# Mutating a nanobody against bee survivin

The target was baculoviral IAP repeat-containing protein 5 (survivin) from a bee (Anthophila). Its site combined a short strand, acidic loops with a few aromatic residues, and a helical patch.

Target sequence: MDLLPEHDSMFWKIGRLKTFEDWPFQSSDNSCNPEKMAAAGFFAVGGKEEPDLVECFICSKQLDGWDPDDDPWDEHVKHHSECFFISLGKPDETSWTVYELFDLFKKYAIKECTRKLNKAIAKAKEESIRLVHEIPHIYKGLRKNSKYQS

Starting nanobody: EVQLVESGGGVVQPGGSLRLSCAASGFDIGFKKMYWYRQAAGIERELIAAITLAGSTTYVDSVKGRFTISRDNSENTMYLQMNSLRAEDTGLYYCARIRAREYGAPPDDDDYVSWGQGTLVTVSS

Predicted starting complex, target first:
């Protein structure tokens, strides 16, 4: 089990639940309360600027525009009924078989690896752009520091 | 029942100003991302401005700097302040409340709760 995601990751409901600190609909009377959002596979991604923006931990579908009486599971089905998590139909993690756990883990791990690679590529591109911008300044500095002339 | 009622339209000369209102009932406007659309004759409705729950605003390039979206949660009303009006701004203006939707997708008629009759803005010399 050394390869399973950390307990505070988006793979587990408890990890997703922690992302809803700024969620607008905190009351247990709301159909889209944080507990139900997390159970439907969602975690918050919009921060303070877009506090109702969520993403699914398996299919990456992003939804916003929530009403307090929206049912998160039903909305997930409506917008991507073919999501592997939705197709499984088991929001309660304790009901997963070992096969179901590993199938979900495989899909999550691929998603996370892809996200990490894309982040690293974007950072490498930023560094390349910065270096290209710096070349003229470095070259000017070399001319000023050229003291060996005959 | 959710209702949105637009008002404040009228006839104005180029360079003039108008303030549109969107009075909401049946829900709390402060807990919903809200939108302004406009429709010129023979053209599909176009999104022109949005305001998030946090109060962040976005605008289409053609109105940026000239139009300002805002809201008053105590009156449950959203506004569109339109300045430096041009002939191409002529059309019916609608506000919209949209159900939970795919982020980044353009809204369509299936995504909104209400389109009122709209409020007509005519910019003519």
């Amino acid at each position: 089990m050394d390869l399973l995601p950390e307990h505070d990751s988006m793979f587990w409901k408890i990890g997703r639940l922690k992302t809803f600190e700024d969620w607008p609909f905190q009351s247990s009377d709301n159909s889209c309360n944080p507990e139900k959002m997390a159970a439907a596979g969602f975690f918050a991604v919009g921060g303070k600027e877009e506090p109702d923006l969520v993403e699914c931990f398996i299919c990456s579908k992003q939804l916003d525009g929530w009403d307090p009486d929206d049912d998160p599971w039903d909305e997930h089905v409506k917008h991507h009924s073919e999501c592997f998590f939705i197709s499984l139909g088991k929001p309660d993690e304790t009901s997963w078989t070992v096969y179901e756990l590993f199938d979900l883990f495989k899909k999550y791990a691929i998603k996370e690896c892809t996200r990490k690679l894309n982040k690293a590529i974007a950072k490498a591109k930023e560094e390349s752009i910065r270096l290209v911008h710096e070349i003229p300044h470095i070259y000017k500095g070399l001319r000023k520091n050229s003291k060996y002339q005959s | 029942e959710v209702q949105l009622v637009e008002s404040g339209g009228g006839v104005v000369q180029p360079g003039g100003s108008l303030r549109l209102s969107c009075a909401a009932s049946g829900f709390d406007i402060g807990f919903k991302k809200m939108y302004w659309y406009r429709q010129a004759a023979g053209i599909e409705r176009e999104l022109i401005a949005a305001i998030t729950l946090a109060g962040s605003t976005t605008y289409v390039d053609s109105v940026k700097g000239r139009f300002t979206i805002s809201r008053d949660n105590s009156e449950n009303t959203m506004y569109l302040q339109m300045n430096s009006l041009r002939a191409e701004d002529t059309g019916l203006y609608y506000c919209a409340r949209i159900r939970a939707r795919e982020y980044g997708a353009p809204p369509d008629d299936d995504d909104y709760v209400s389109w009122g009759q709209g409020t007509l803005v005519t910019v003519s010399s």

All structures and binding effects here were computed, not measured. Numbering is sequential along each chain and follows no antibody scheme.

Initially, the nanobody's CDR3 hydrogen-bonded backbone to backbone with target Gln62, Asp64 and Gly65, while CDR1 and CDR2 met the surrounding loops. All mutations were made in the binder; both chains happened to have a Leu53.

## Step 1: p.Tyr103Phe

Swapped into the starting design, p.Tyr103Phe left predicted binding about the same. Losing the hydroxyl ended this CDR3 residue's hydrogen bond and packing with target Glu50, but the ring still lay against target Leu53, Gln62 and Asp64. That hydrogen bond therefore looked dispensable. The starting design remained the current lead.

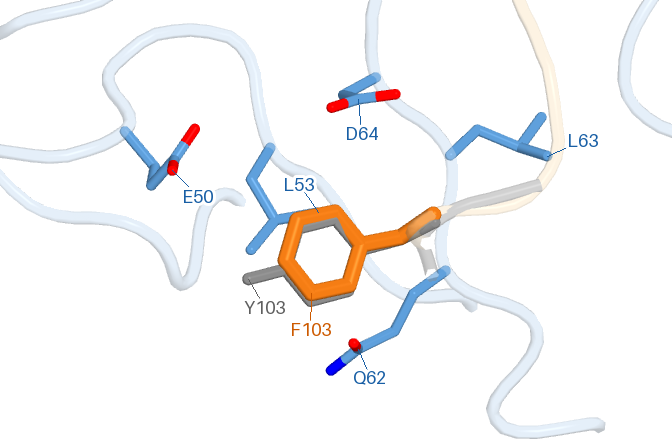
Close-up of p.Tyr103Phe, with the old side chain gray, the new one orange, and target residues including Glu50, Leu53 and Gln62 blue. Here and below, any dashes link polar atoms that lie close in one sampled model; the text counts only contacts that most of the models share.

## Step 2: p.Leu53Gln and p.Glu102Gln

The takeaway for p.Leu53Gln with p.Glu102Gln: predicted binding held steady. In CDR2, leucine had packed against target Pro24 and Asp52; glutamine touched Pro51 and hydrogen-bonded to Asp52. In CDR3, Gln102 replaced a salt bridge to target Lys61 with a hydrogen bond, while binder Lys33 gained a salt bridge to target Glu50. These trades may have cancelled out. Neither mutation was kept.

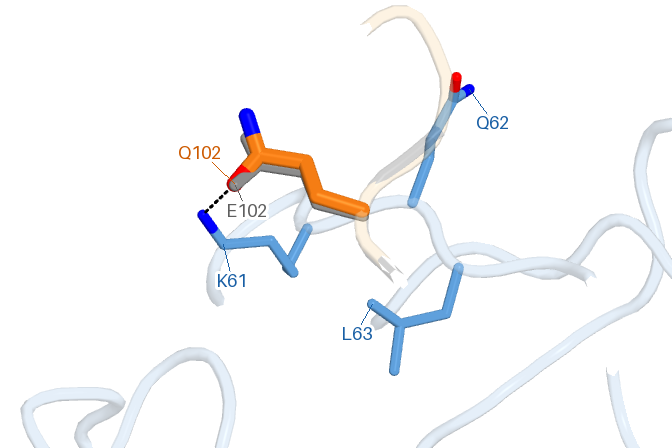
The p.Glu102Gln mutation beside target Lys61, Gln62 and Leu63.

## Step 3: p.Leu53Phe and p.Asp110Glu

The variant with p.Leu53Phe and p.Asp110Glu showed a large loss in predicted affinity and was dropped. No reliable bound arrangement emerged. Phenylalanine may have been too bulky for leucine's place by target Pro24 and Asp52. Asp110 in CDR3 had made no lasting target contact, though an indirect effect remained possible.

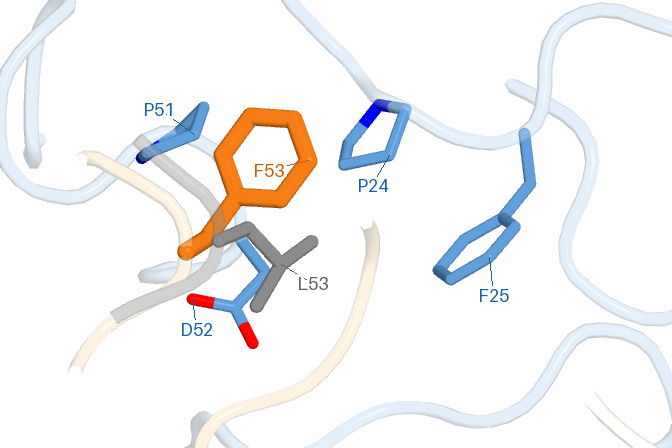
The p.Leu53Phe mutation near target Pro24, Phe25, Pro51 and Asp52.

## Step 4: p.Phe31Leu and p.Ile98Leu

With p.Phe31Leu and p.Ile98Leu engineered in, the nanobody was predicted to be a tighter partner. Leu31 in CDR1 rested on target Phe25, as phenylalanine had. In CDR3, Ile98 had grazed target Gly65, and Leu98 brushed Asp67 too. Such small differences did not explain the gain, and neither mutation could be credited alone. Both entered the current lead.

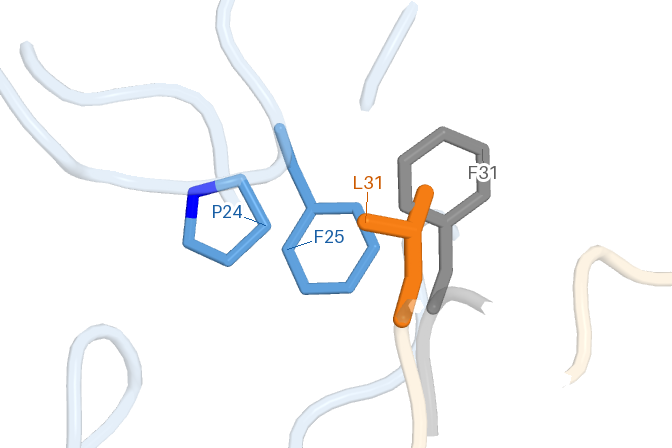
The p.Phe31Leu mutation beside target Pro24 and Phe25.

## Step 5: p.Leu31Phe and p.Leu53Phe

Computed for p.Leu31Phe with p.Leu53Phe: much weaker binding. The restored Phe31 still met target Phe25, while binder residue 53 exchanged target Pro24 for Pro51 and retained Asp52. Together with step 3, this suggested that a ring suited position 53 poorly, although the reversion could have contributed. The current lead stood.

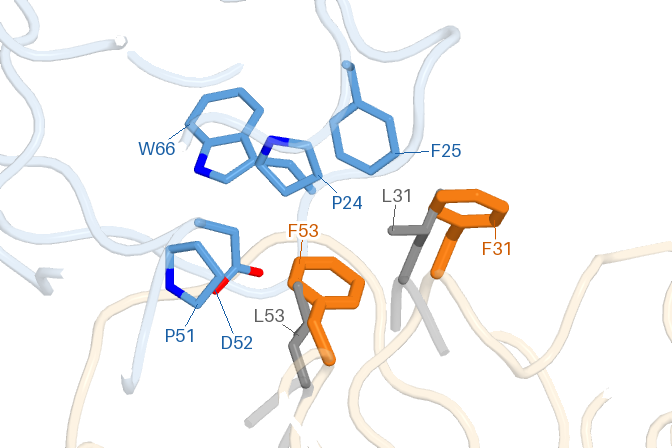
The p.Leu31Phe and p.Leu53Phe mutations with target Pro24, Phe25, Pro51 and Asp52.

## Step 6: p.Lys32Asn and p.Val113Gly

With p.Lys32Asn and p.Val113Gly included, the binder was expected to fall far short of the current lead. Lys32 in CDR1 had salt-bridged to target Asp67 and hydrogen-bonded to the Gly65 backbone; the shorter, neutral asparagine only skimmed Trp66 and Asp67. Binder Ala54 also lost target Glu49, while binder Leu53 picked up target Phe25.

The missing charge was a plausible cause, but glycine at 113, which had no stable target contact, might have loosened CDR3. Both were discarded.

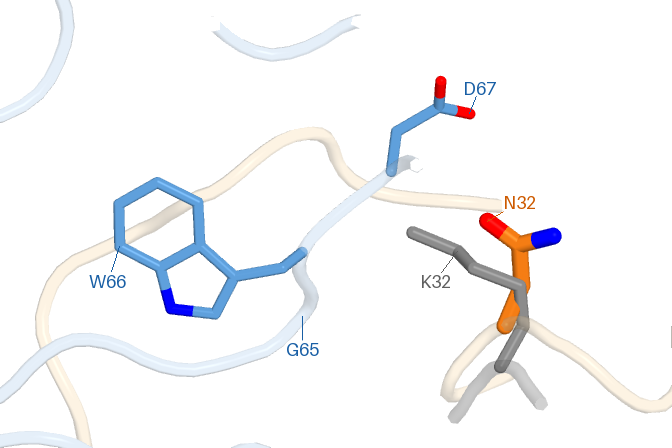
The p.Lys32Asn mutation next to target Gly65, Trp66 and Asp67.

## Step 7: p.Leu53Tyr and p.Ala100Pro

Swapped into the current lead, p.Leu53Tyr and p.Ala100Pro severely impaired predicted binding, and the complex could not be modelled with confidence. Ala100 in CDR3 had shared a backbone hydrogen bond with target Gly65. Proline lacks an amide hydrogen and may have broken that pairing, while tyrosine again put a ring at 53. Neither was retained.

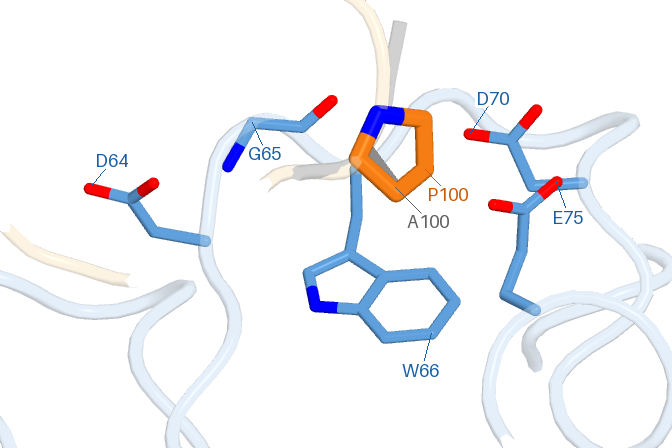
The p.Ala100Pro mutation with target Gly65, Trp66 and Glu75.

## Step 8: p.Leu53Asn and p.Arg101Tyr

The takeaway for p.Leu53Asn with p.Arg101Tyr: predicted binding deteriorated sharply. There was no trustworthy structure to inspect. Arg101 in CDR3 had paired with the backbone of target Asp64, so tyrosine removed a positive charge near an acidic surface, while asparagine made position 53 polar. Either could have hurt, and the pair was dropped.

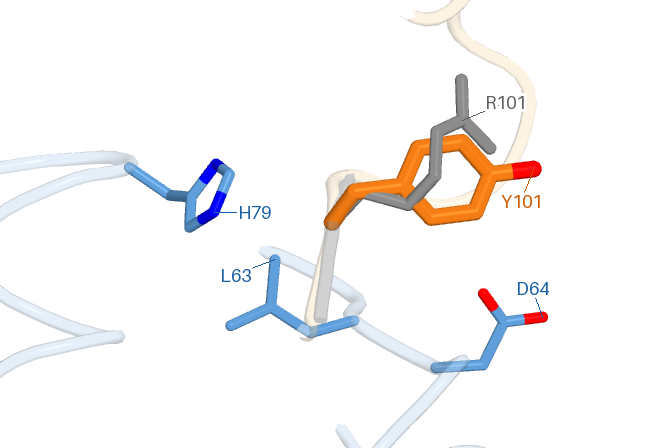
The p.Arg101Tyr mutation near target Leu63, Asp64 and His79.

## Step 9: p.Ala100Trp and p.Tyr103Val

Assessed against the target, the p.Ala100Trp and p.Tyr103Val variant suffered a large loss in computed affinity. Its placement was uncertain. Tryptophan may have overfilled alanine's spot by target Trp66 and Glu75, and valine may have been too short to cover target Leu53 and Gln62 as tyrosine had. The current lead was unchanged.

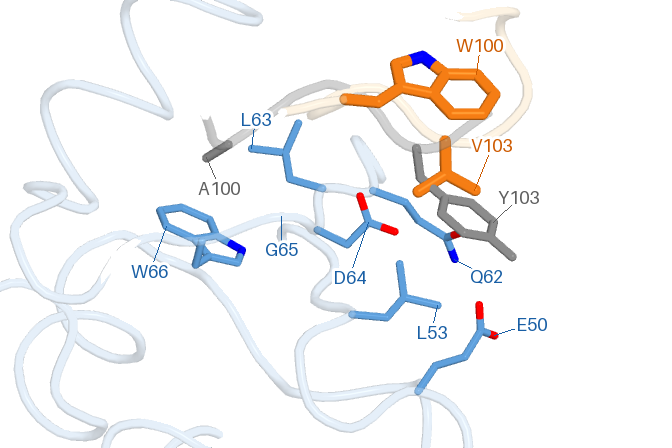
The p.Ala100Trp and p.Tyr103Val mutations with target Glu50, Leu53, Gln62 and Trp66.

## Step 10: p.Ala100Leu

Engineering in p.Ala100Leu gave the target a tighter predicted partner. Leucine preserved the backbone bond to target Gly65 and the packing against Trp66 and Glu75. It added packing with Leu63, Gly65, Asp70 and His79, although the hydrogen bond to His79 disappeared. It probably filled space that alanine had left empty.

Binder Lys32 also gained a hydrogen bond to the target Trp66 backbone but stopped packing against Asp67, and binder Tyr103 lost target Asp64. Leu100 joined the current lead.

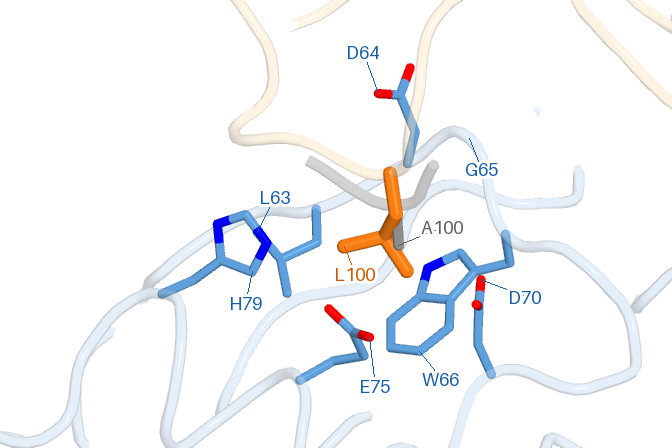
The p.Ala100Leu mutation among target Leu63, Trp66, Asp70, Glu75 and His79.

## Step 11: p.Leu53Thr and p.Leu100Phe

Computed for p.Leu53Thr with p.Leu100Phe: far weaker binding, with no dependable model of the complex. Binder Leu53 had by now settled against target Pro51 and Asp52, where threonine offered less nonpolar surface. At 100, a rigid ring may not have fitted where leucine did. Neither mutation advanced.

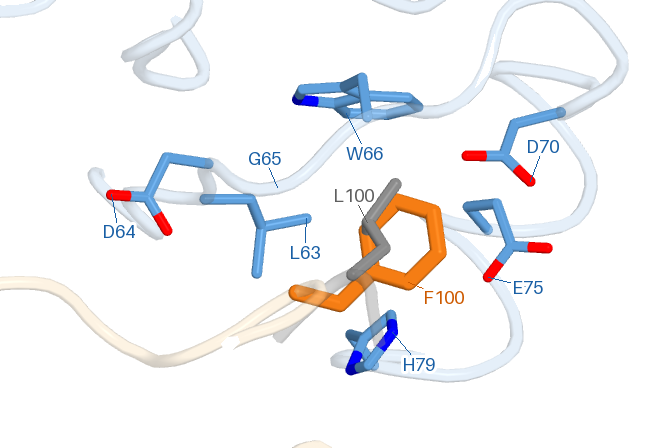
The p.Leu100Phe mutation with target Leu63, Trp66, Glu75 and His79.

## Step 12: p.Leu100Tyr and p.Tyr103Leu

Carrying p.Leu100Tyr and p.Tyr103Leu, the binder was predicted to underperform the current lead badly, and its bound position was unresolved. As in step 9, a ring was added near target Trp66 and another removed near target Gln62, so crowding and lost packing were both plausible. The pair was set aside.

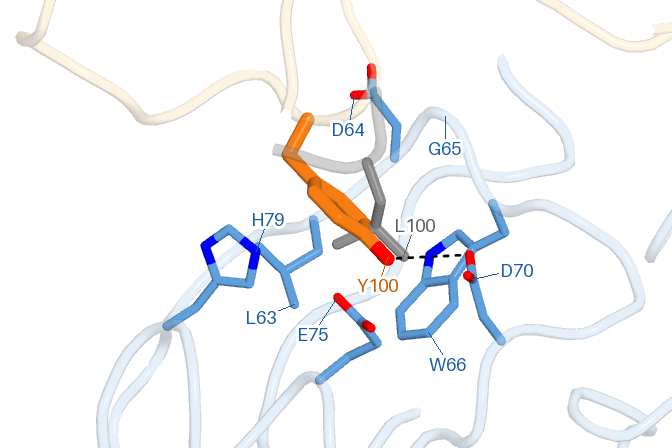
The p.Leu100Tyr mutation beside target Trp66, Asp70, Glu75 and His79.

## Step 13: p.Arg97Asn and p.Tyr103Met

Introduced into the current lead, p.Arg97Asn and p.Tyr103Met greatly impaired modelled binding. Asn97 in CDR3 lost arginine's salt bridge to target Asp67. Met103 held on to target Leu53 and Gln62 but not Glu50. Hydrogen bonds from binder Lys32 to target Trp66 and binder Ser56 to target Glu49 also vanished. Since losing Glu50 had been tolerated in step 1, the salt bridge seemed the likelier cause, though the missing ring could have mattered. Neither was kept.

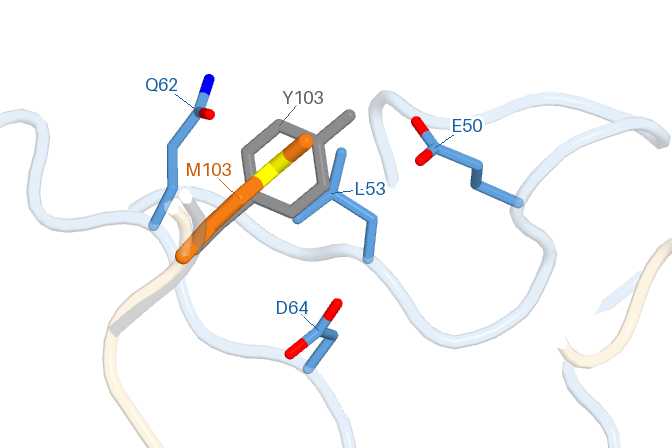
The p.Tyr103Met mutation with target Glu50, Leu53, Gln62 and Asp64.

## Step 14: p.Leu53Ile and p.Arg99Gln

The takeaway for p.Leu53Ile with p.Arg99Gln: predicted binding improved. Isoleucine met target Pro51 and Asp52 as leucine had, and CDR3 residue 99 still only grazed target Asp64 and Gly65. The differences lay nearby: binder Arg101 gained a salt bridge to target Asp64, binder Tyr103 packed against that aspartate again, and binder Leu98 settled onto target Gly65. Binder Leu100 lost target Leu63. CDR3 may have seated better overall, and both mutations entered the current lead.

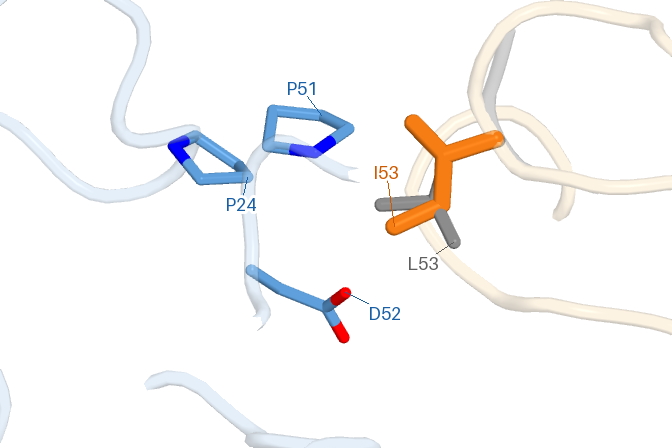
The p.Leu53Ile mutation near target Pro24, Pro51 and Asp52.

## Step 15: p.Leu31Asn and p.Ile53Leu

The variant with p.Leu31Asn and p.Ile53Leu showed essentially no change in predicted affinity. Asn31 kept target Phe25 and added Pro24, while residue 53 stayed against target Pro51 and Asp52. Leucine and isoleucine appeared to do similar work there. The current lead stayed in place.

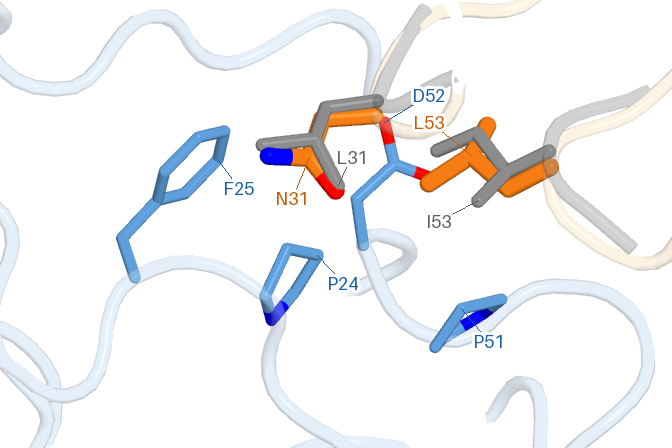
The p.Leu31Asn and p.Ile53Leu mutations with target Pro24, Phe25, Pro51 and Asp52.

## Step 16: p.Leu31Asn

With p.Leu31Asn alone engineered in, the nanobody was predicted to be much the same partner. Reaching target Pro24 as well as Phe25 brought no evident benefit, so Leu31 stayed. Because the outcome matched step 15, with either residue at 53, Gln99 looked the likelier source of the gain in step 14.

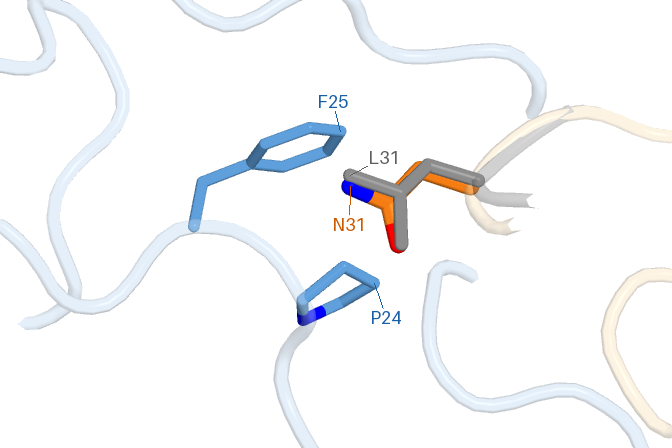
The p.Leu31Asn mutation beside target Pro24 and Phe25.

## The final design and what the target wanted

The best design came from step 14 and carried p.Phe31Leu, p.Leu53Ile, p.Ile98Leu, p.Arg99Gln and p.Ala100Leu. Its interface was modelled confidently, and its predicted binding far exceeded the starting design's.

Final sequence: EVQLVESGGGVVQPGGSLRLSCAASGFDIGLKKMYWYRQAAGIERELIAAITIAGSTTYVDSVKGRFTISRDNSENTMYLQMNSLRAEDTGLYYCARLQLREYGAPPDDDDYVSWGQGTLVTVSS

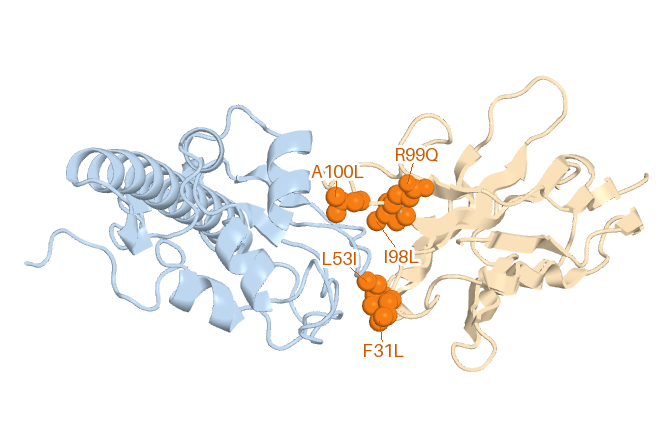
The final complex, with the target pale blue, the binder pale orange, and side chains that differ from the start as orange spheres.

The predictions favored a CDR3 backbone paired with target Gln62, Asp64 and Gly65, with leucine at binder position 100 against target Trp66, Glu75 and His79. Either tyrosine or phenylalanine served at 103. The acidic loops were met by positive side chains: binder Lys32 and Arg97 at target Asp67, and binder Arg101 at target Asp64. Positive charge was not needed everywhere, since the best design had glutamine at 99.

In CDR2, the predictions favored leucine or isoleucine at 53, with glutamine tolerated in one pairing, while Ala54 and Ser56, never mutated, met target Glu49. In CDR1, position 31 accepted leucine or asparagine against target Phe25.

The predictions disfavored aromatics at 53 or 100, asparagine or threonine at 53, proline at 100, nonaromatic residues at 103, and loss of the charges at 32, 97 or 101. Each of those warnings came from paired mutations, so individual blame remained an inference.